Interviewer: How does a nanobody grip a surface that mixes oily side chains with charged ones and exposed backbone? That is the problem posed by this bacterial YgiT-type zinc finger domain-containing protein.

The target sequence: MKITKSHNLCPLCGGTKKKGKTIFAVDLGFGVVVVREVPATVCSQCGADWIGDSVAKKLEKIVEEARKRHNLVEVMSLSK

The starting nanobody: EVQLVESGGGLVQAGGSLRLSCVASGINLFFYMVAWYRQPPGNERDWVATIYNERIYYADSVKGRFTVSRDNAKNTLYLQMNSLEPEDTATYYCWDHQADIWGQGTLVTVSS

The predicted pose of the binder on its target:
């Protein structure tokens, strides 16, 4: 299978992309952070999903701050 | 700045094994979809494998022979290549799908 560099098509199978939302959970060891309403791309053909670069950077910051707080469980939403 | 640096390439006899590394900086690999590609001499880049979060995908041509793993503490992606064949000869690249960033590549030569 050859994968094109087109951002209009799924990088795994070449199928159609669609927008969606997901829940992203990170186990910190001492606790867990759950982030709801995370924007994601979903391939309608193969079902793979992923978050974009800007969302990934945002989640990384959220997880870094949660690590400092040391709560057993945090649940938050990415919606504005 | 996002950088991906591949290493571990070299010359190996058919049937042998080799482990490639892709060290990332400027991103946390856990949150990114990162892939191994290879470019055989005189040919286009072909997809090899992809890791995203805890999910790993392989091209049919390498299933059962190649294994991808990630070390989050070292922010490093690995490609373990076993049962190598001359057809596996290529420059191997890692690619960050979200940032559209490629590494410089590491050459693997498999001799018969």
């Amino acid at each position: 299978m050859k994968i094109t560099k087109s951002h209009n098509l799924c990088p795994l199978c070449g199928g159609t992309k669609k927008k969606g939302k997901t829940i992203f959970a990170v186990d910190l060891g001492f606790g867990v952070v759950v982030v709801r309403e995370v924007p994601a791309t979903v391939c309608s053909q193969c079902g793979a999903d992923w978050i974009g670069d800007s969302v990934a950077k945002k989640l990384e910051k959220i997880v870094e701050e949660a690590r400092k707080r040391h709560n057993l469980v945090e649940v938050m939403s990415l919606s504005k | 700045e996002v950088q991906l640096v591949e290493s571990g390439g070299g010359l190996v006899q058919a049937g042998g094994s080799l482990r490639l590394s892709c060290v990332a900086s400027g991103i946390n690999l856990f949150f990114y979809m990162v892939a191994w590609y290879r470019q055989p001499p005189g040919n286009e880049r072909d997809w090899v494998a992809t890791i995203y979060n805890e999910r790993i995908y392989y091209a049919d041509s390498v299933k059962g022979r190649f294994t991808v793993s990630r070390d989050n503490a070292k922010n490093t992606l690995y490609l373990q290549m076993n049962s190598l064949e001359p057809e596996d000869t290529a420059t191997y690249y890692c690619w960050d799908h979200q940032a559209d960033i490629w590494g410089q590549g590491t050459l693997v030569t498999v001799s018969s």

Designer: It has to cover nonpolar surface while leaving polar groups with partners. The site spans loops, strands and helix, and we number each chain sequentially, without an antibody scheme. Every structure and binding change here is a computational prediction, not an observation.

Interviewer: The nanobody's Met33, in CDR1, rests against target Trp50. M33I: keep or toss?

Designer: Toss; predicted binding worsens. The variant has no reliable pose, so contacts can't explain why. The starting design remains the current lead.

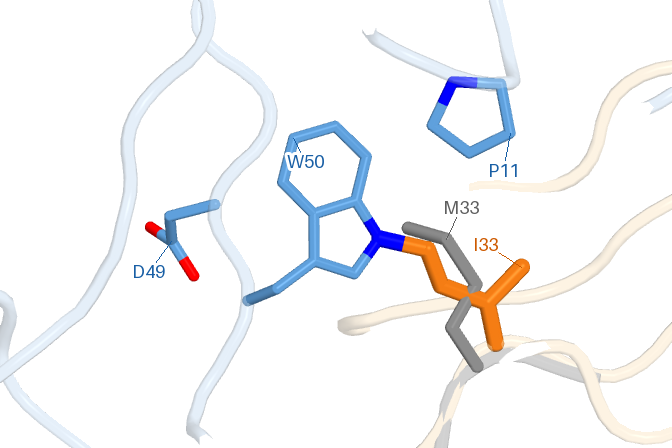
M33I near target Pro11, Asp49 and Trp50, with the old side chain gray, the new one orange and target residues blue. Throughout, dashed lines are the polar contacts of just the one model drawn; some don't hold up in repeat predictions, and the text doesn't count them.

Interviewer: Phe31 in CDR1 touches target Phe24, Ala56, Leu59, Glu60 and Val63. His97 in CDR3 meets target Pro11 and hydrogen-bonds to Trp50. Could F31Y+H97Y weaken the interaction?

Designer: Unlikely; the model expects it to strengthen, and this becomes the current lead. Tyr31 keeps those neighbors except Val63. Tyr97 lies against target His7, Pro11 and Trp50, hydrogen-bonding with His7, Lys17 and the Leu9 backbone. A longer ring with a polar tip plausibly suits that mixed surface, though this pair alone can't assign credit.

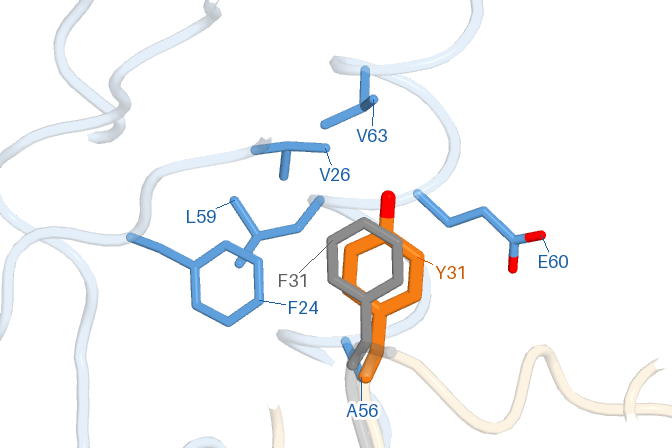
F31Y beside target Phe24, Ala56, Leu59, Glu60 and Val63.

Interviewer: Take that Tyr97, with its ring contacts and hydrogen bonds. Briefly: Y97I and binding?

Designer: Impairs it, by prediction. Ile97 touches only target Pro11. It probably lacks the reach, and its side chain cannot hydrogen-bond.

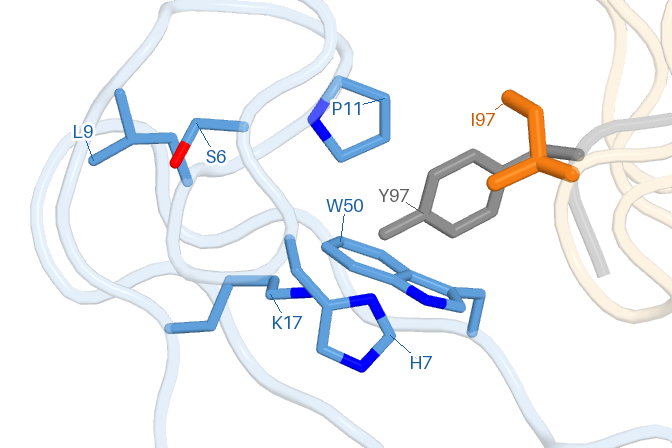
Y97I among target His7, Leu9, Pro11, Lys17 and Trp50.

Interviewer: Met33 now contacts target Pro11 and Trp50, and Thr50 in CDR2 touches target Leu12. Tell me if M33V+T50I compromises binding.

Designer: Yes, predicted binding is badly compromised. Ile50 still meets Leu12, but Val33 loses Pro11, and the nanobody's Tyr52 loses its hydrogen bond to the target Ile51 backbone. Valine may be too short, or isoleucine may shift CDR2; I can't separate them.

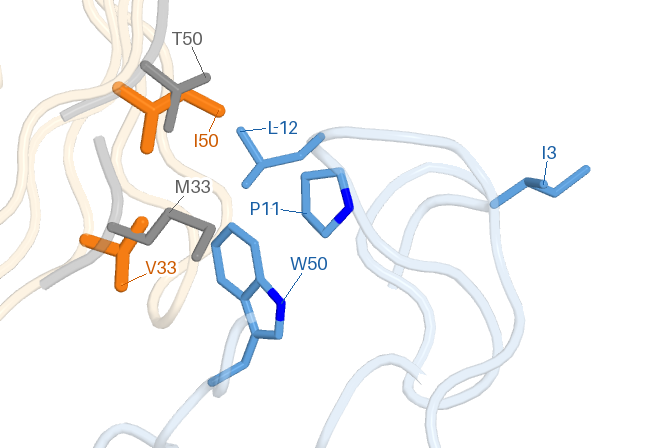
M33V+T50I near target Ile3, Pro11, Leu12 and Trp50.

Interviewer: In CDR2, Tyr52 makes that backbone bond and leans on target Trp50, while Tyr57 touches target Leu12. What is the net effect of Y52M+Y57L?

Designer: A large predicted loss. Leu57 retains Leu12, whereas Met52 trades both partners for target Ala48. I suspect position 52, although both changed together.

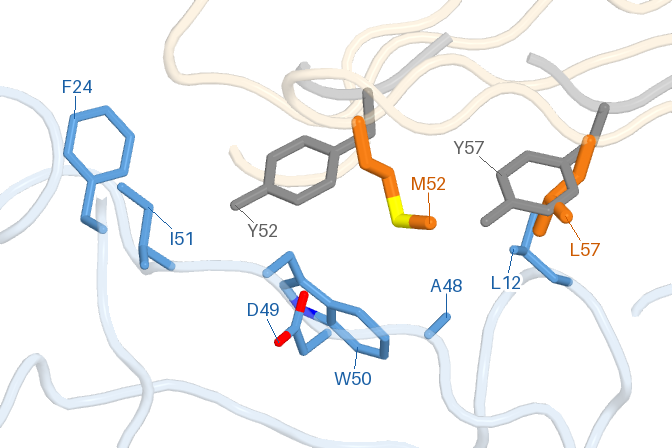
Y52M+Y57L near target Leu12, Ala48, Trp50 and Ile51.

Interviewer: Back to Tyr97, spanning target His7, Lys17 and Trp50. Is Y97G one to keep or toss?

Designer: Toss; computed binding falls sharply, with no dependable pose. Glycine removes the side chain and loosens the backbone, which probably costs CDR3 an anchor.

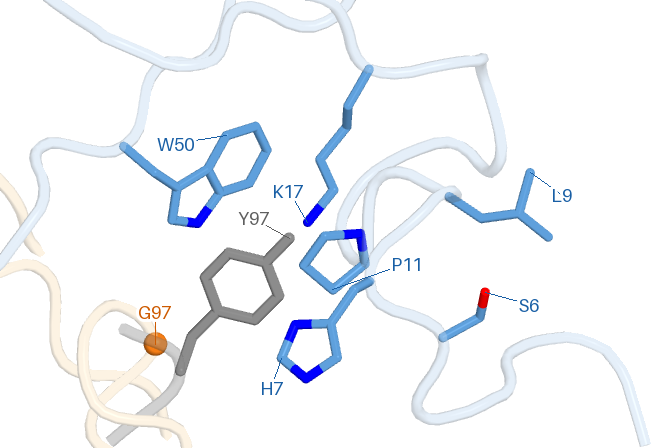
Y97G among target His7, Pro11, Lys17 and Trp50.

Interviewer: Tyr52 meets target Trp50 and the Ile51 backbone. Could Y52E weaken the interaction?

Designer: Yes, the model says severely. Glu52 hydrogen-bonds to the backbone of target Asp49, but brings its negative charge close to that residue's own. Repulsion and the missing ring likely outweigh the new bond.

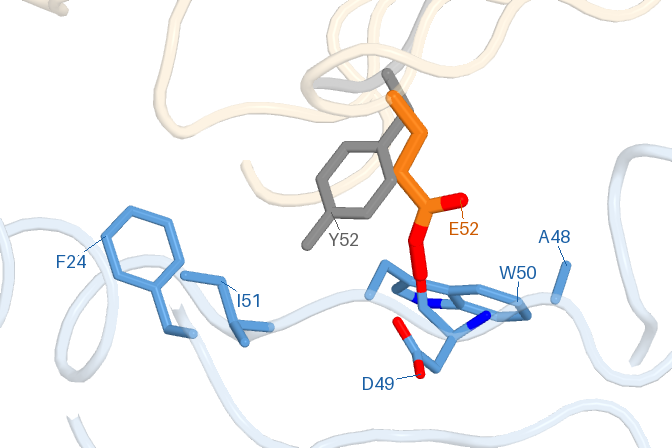
Y52E beside target Asp49, Trp50 and Ile51.

Interviewer: Tyr52 and Tyr97 both touch target Trp50 and hydrogen-bond to nearby backbone. Y52R+Y97R and binding?

Designer: Impaired, heavily, in the prediction. No trustworthy pose emerges. Arginine offers hydrogen bonds, but a flexible, charged chain may substitute poorly for these rings.

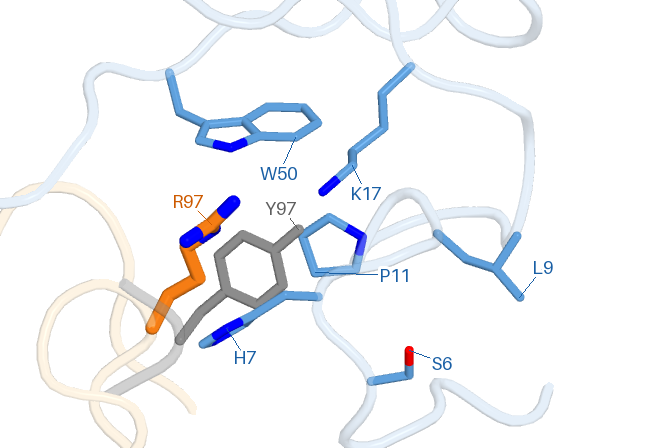
Y97R near target His7, Lys17 and Trp50, with the variant laid onto the earlier design's pose.

Interviewer: The nanobody's Thr50 sits against target Leu12. Tell me whether T50W compromises binding.

Designer: It does, greatly, according to the model, which can't settle on a placement. My inference is that there is too little room for an indole.

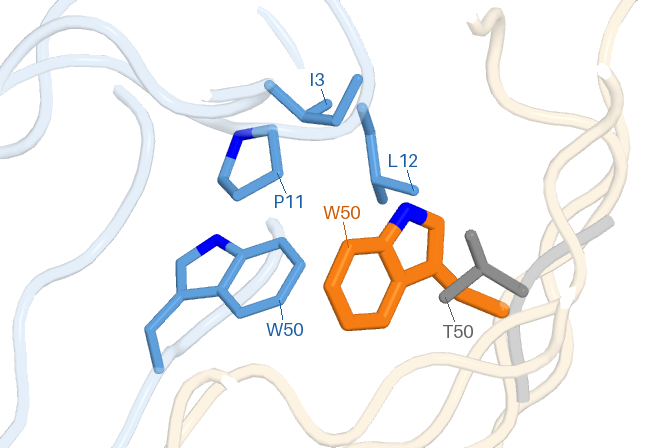
T50W near target Ile3, Pro11, Leu12 and Trp50.

Interviewer: Asn53 in CDR2 only grazes target Phe24. What is the net effect of giving the current lead N53R?

Designer: A predicted gain, so we carry it forward. Arg53 lies against Phe24 and hydrogen-bonds to the target Ala25 backbone. Its length probably lets it cover the ring and reach a strand that asparagine couldn't.

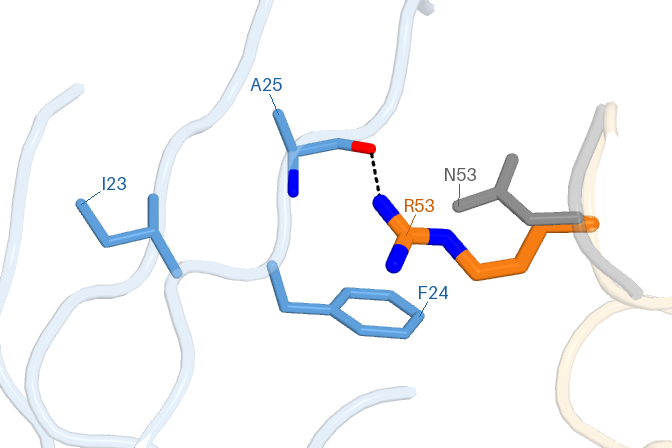
N53R beside target Ile23, Phe24 and Ala25.

Interviewer: In CDR1, Phe30 contacts target Phe24 and Val26, and Met33 contacts target Pro11 and Trp50. F30Y+M33I: keep or toss?

Designer: Keep; predicted binding improves, making this the current lead. Ile33 holds both partners, while Tyr30 only skims Phe24, Ala25 and Val26. The nanobody's Trp95 gains target His7, and Tyr31 loses target Ala56. These contacts don't clearly explain the gain. M33I alone hurt the starting design, so either Tyr30 compensates or the changed background suits isoleucine.

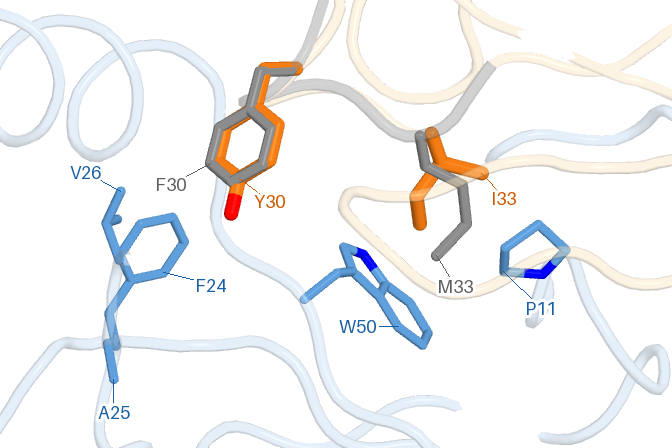
F30Y+M33I near target Pro11, Phe24, Val26 and Trp50.

Interviewer: Tyr31 touches target Phe24, Leu59 and Glu60, and Asp100 in CDR3 touches target His7. Could Y31F+D100M weaken the interaction?

Designer: Yes, it is expected to weaken it greatly, and the pose becomes uncertain. Both mutations strip away polar groups, but either could be responsible.

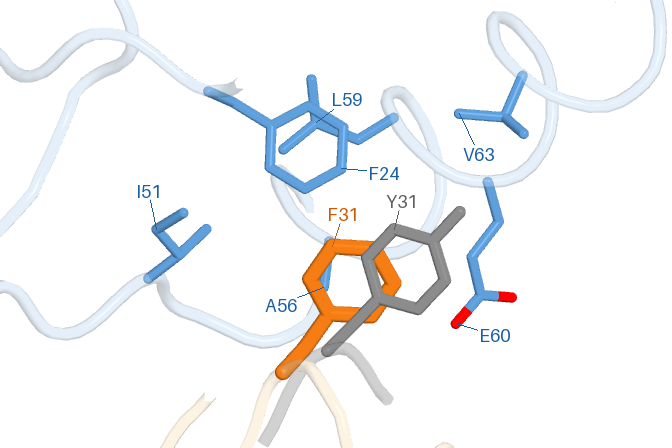
Y31F beside target Phe24, Leu59 and Glu60.

Interviewer: Tyr52 still bonds to the target Ile51 backbone. Tyr97 now bonds to the target His7 and Leu9 backbones and to Lys17. Briefly: Y52F+Y97H?

Designer: A severe impairment is predicted, without a credible pose. Both stay aromatic, but phenylalanine lacks the hydroxyl and histidine is shorter. A ring alone may not be enough, though neither mutation is isolated here.

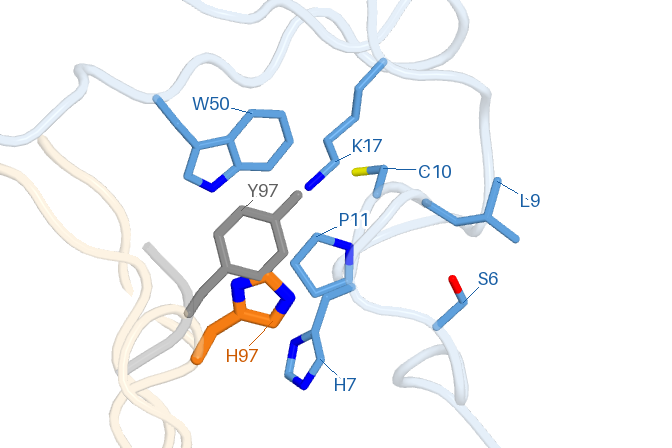
Y97H among target His7, Leu9, Pro11, Lys17 and Trp50.

Interviewer: Tyr32 in CDR1 hydrogen-bonds to target Asp53 and rests against it and Ala56. Tell me if Y32T compromises binding.

Designer: Yes, markedly in the model, and no convincing pose remains. Threonine has a hydroxyl too, but probably can't carry it as far as Asp53 or cover the helix.

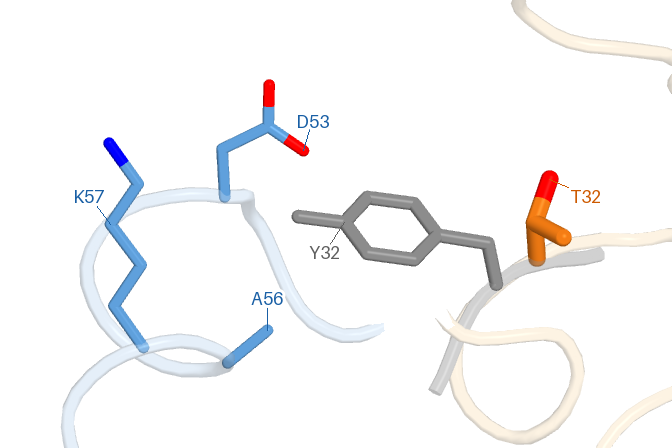
Y32T beside target Asp53, Ala56 and Lys57.

Interviewer: Consider Tyr31 again, against target Phe24, Leu59 and Glu60. What is the net effect of Y31F by itself?

Designer: A large computed loss, with no reliable placement. So this mutation could account for the result with D100M. The hydroxyl seems to matter in the current lead, yet Tyr31 shows no hydrogen bond to the target and the starting design accommodates phenylalanine. The contacts leave it unexplained.

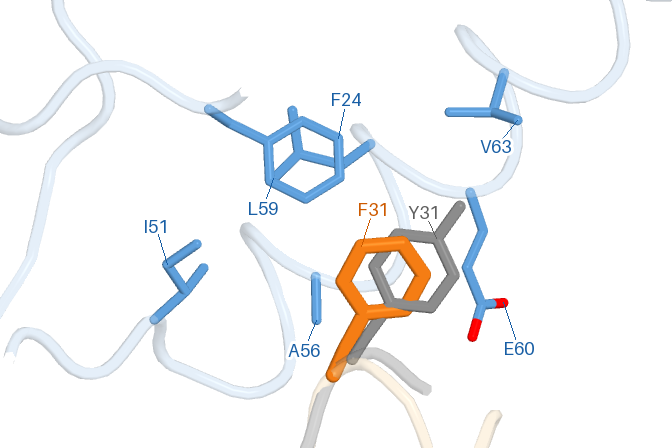
Y31F near target Phe24, Ala56, Leu59, Glu60 and Val63.

Interviewer: Tyr52 and Tyr97 share target Trp50, and each bonds to target backbone. Keep or toss Y52W+Y97S?

Designer: Toss; predicted binding is much poorer and the pose is unresolved. Tryptophan might crowd one spot, or serine might leave a gap at the other.

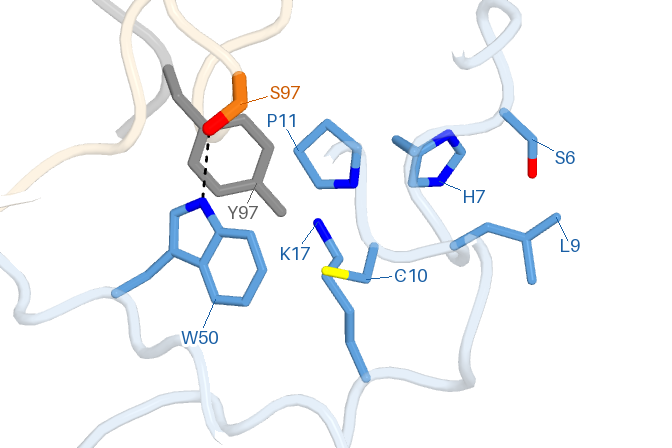
Y97S among target His7, Leu9, Pro11, Lys17 and Trp50.

Interviewer: Arg55 in CDR2 hydrogen-bonds to the target Asp49 backbone, and Tyr97 to target His7, Leu9 and Lys17. Could R55L+Y97R weaken the interaction?

Designer: Very likely; the modelled drop is steep, with no firm pose. Leucine's side chain can't hydrogen-bond, and Arg97 could put positive charge near Lys17. Their shares are unknown.

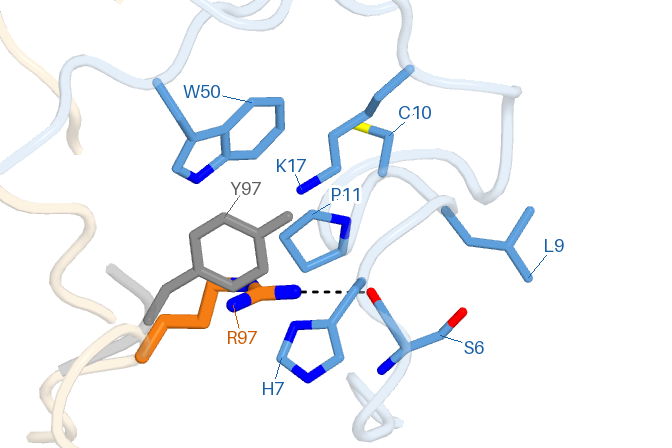
Y97R near target His7, Leu9, Lys17 and Trp50.

Interviewer: Tyr30 just brushes target Phe24, Ala25 and Val26. Briefly: Y30L and binding?

Designer: The prediction is that it impairs it. Leu30 makes no persistent target contact, and the nanobody's Trp95 loses target Ser6. A ring at position 30 may help seat the nanobody despite its light touch.

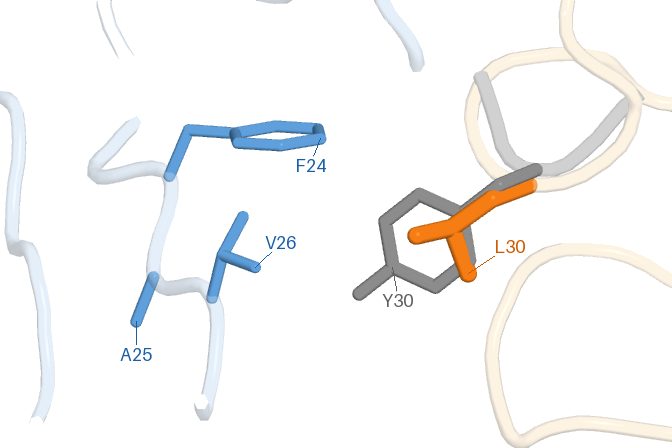
Y30L near target Phe24, Ala25 and Val26.

Interviewer: Arg53 contacts target Phe24 and the Ala25 backbone, while Tyr97 lies along target His7, Leu9, Pro11 and Trp50. Tell me if R53T+Y97R compromises binding.

Designer: Yes, predicted binding suffers greatly, and the model offers no secure pose. Threonine is probably too short to do arginine's job, but Tyr97 is gone too, so I can't apportion the loss.

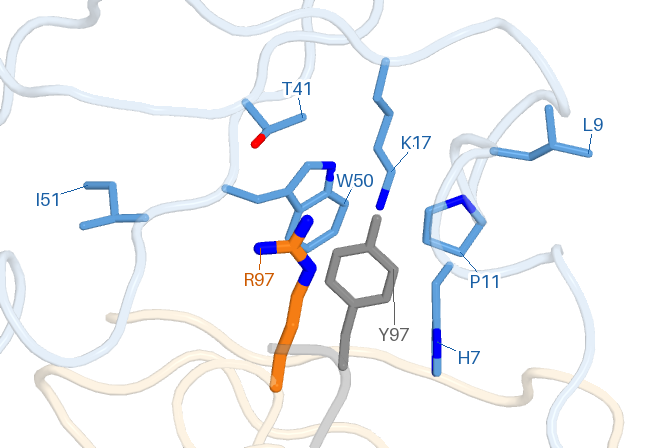
Y97R among target His7, Leu9, Pro11, Lys17 and Trp50.

Interviewer: Which candidate comes out best overall?

Designer: The one carrying F30Y+F31Y+M33I+N53R+H97Y. It is predicted to bind far better than the start, with moderate confidence in the modelled interface.

Its sequence: EVQLVESGGGLVQAGGSLRLSCVASGINLYYYIVAWYRQPPGNERDWVATIYRERIYYADSVKGRFTVSRDNAKNTLYLQMNSLEPEDTATYYCWDYQADIWGQGTLVTVSS

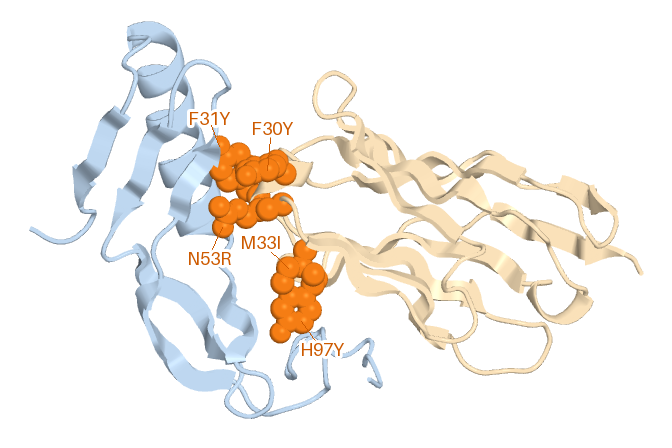
The whole final complex, with the target pale blue, the nanobody pale orange and side chains that differ from the start as orange spheres.

Interviewer: So what does this target want from a binder?

Designer: The predictions favor tyrosines that cover nonpolar surface and reach a polar partner. Tyr97 spans target His7, Pro11 and Trp50 while bonding to loop backbone and Lys17. Tyr52 joins target Trp50 to the Ile51 backbone, and Tyr32 reaches target Asp53. They also favor tyrosine over phenylalanine at 31, for unclear reasons, and over leucine at 30.

At 53 they favor a long hydrogen-bond donor that can lie along target Phe24. Position 33 carries a medium-sized hydrophobic residue against target Pro11 and Trp50, with the choice depending on background, and small Thr50 suits the space by target Leu12. Arg55, Tyr57 and Asp100 make contacts too, but none is changed alone, so their importance is uncertain.

The predictions argue against shortening 32 or 97, putting a bulky ring at the nanobody's position 50, or placing an acid at 52 beside target Asp49. They favor arginine at 53, but every candidate with arginine at 52 or 97 fares poorly.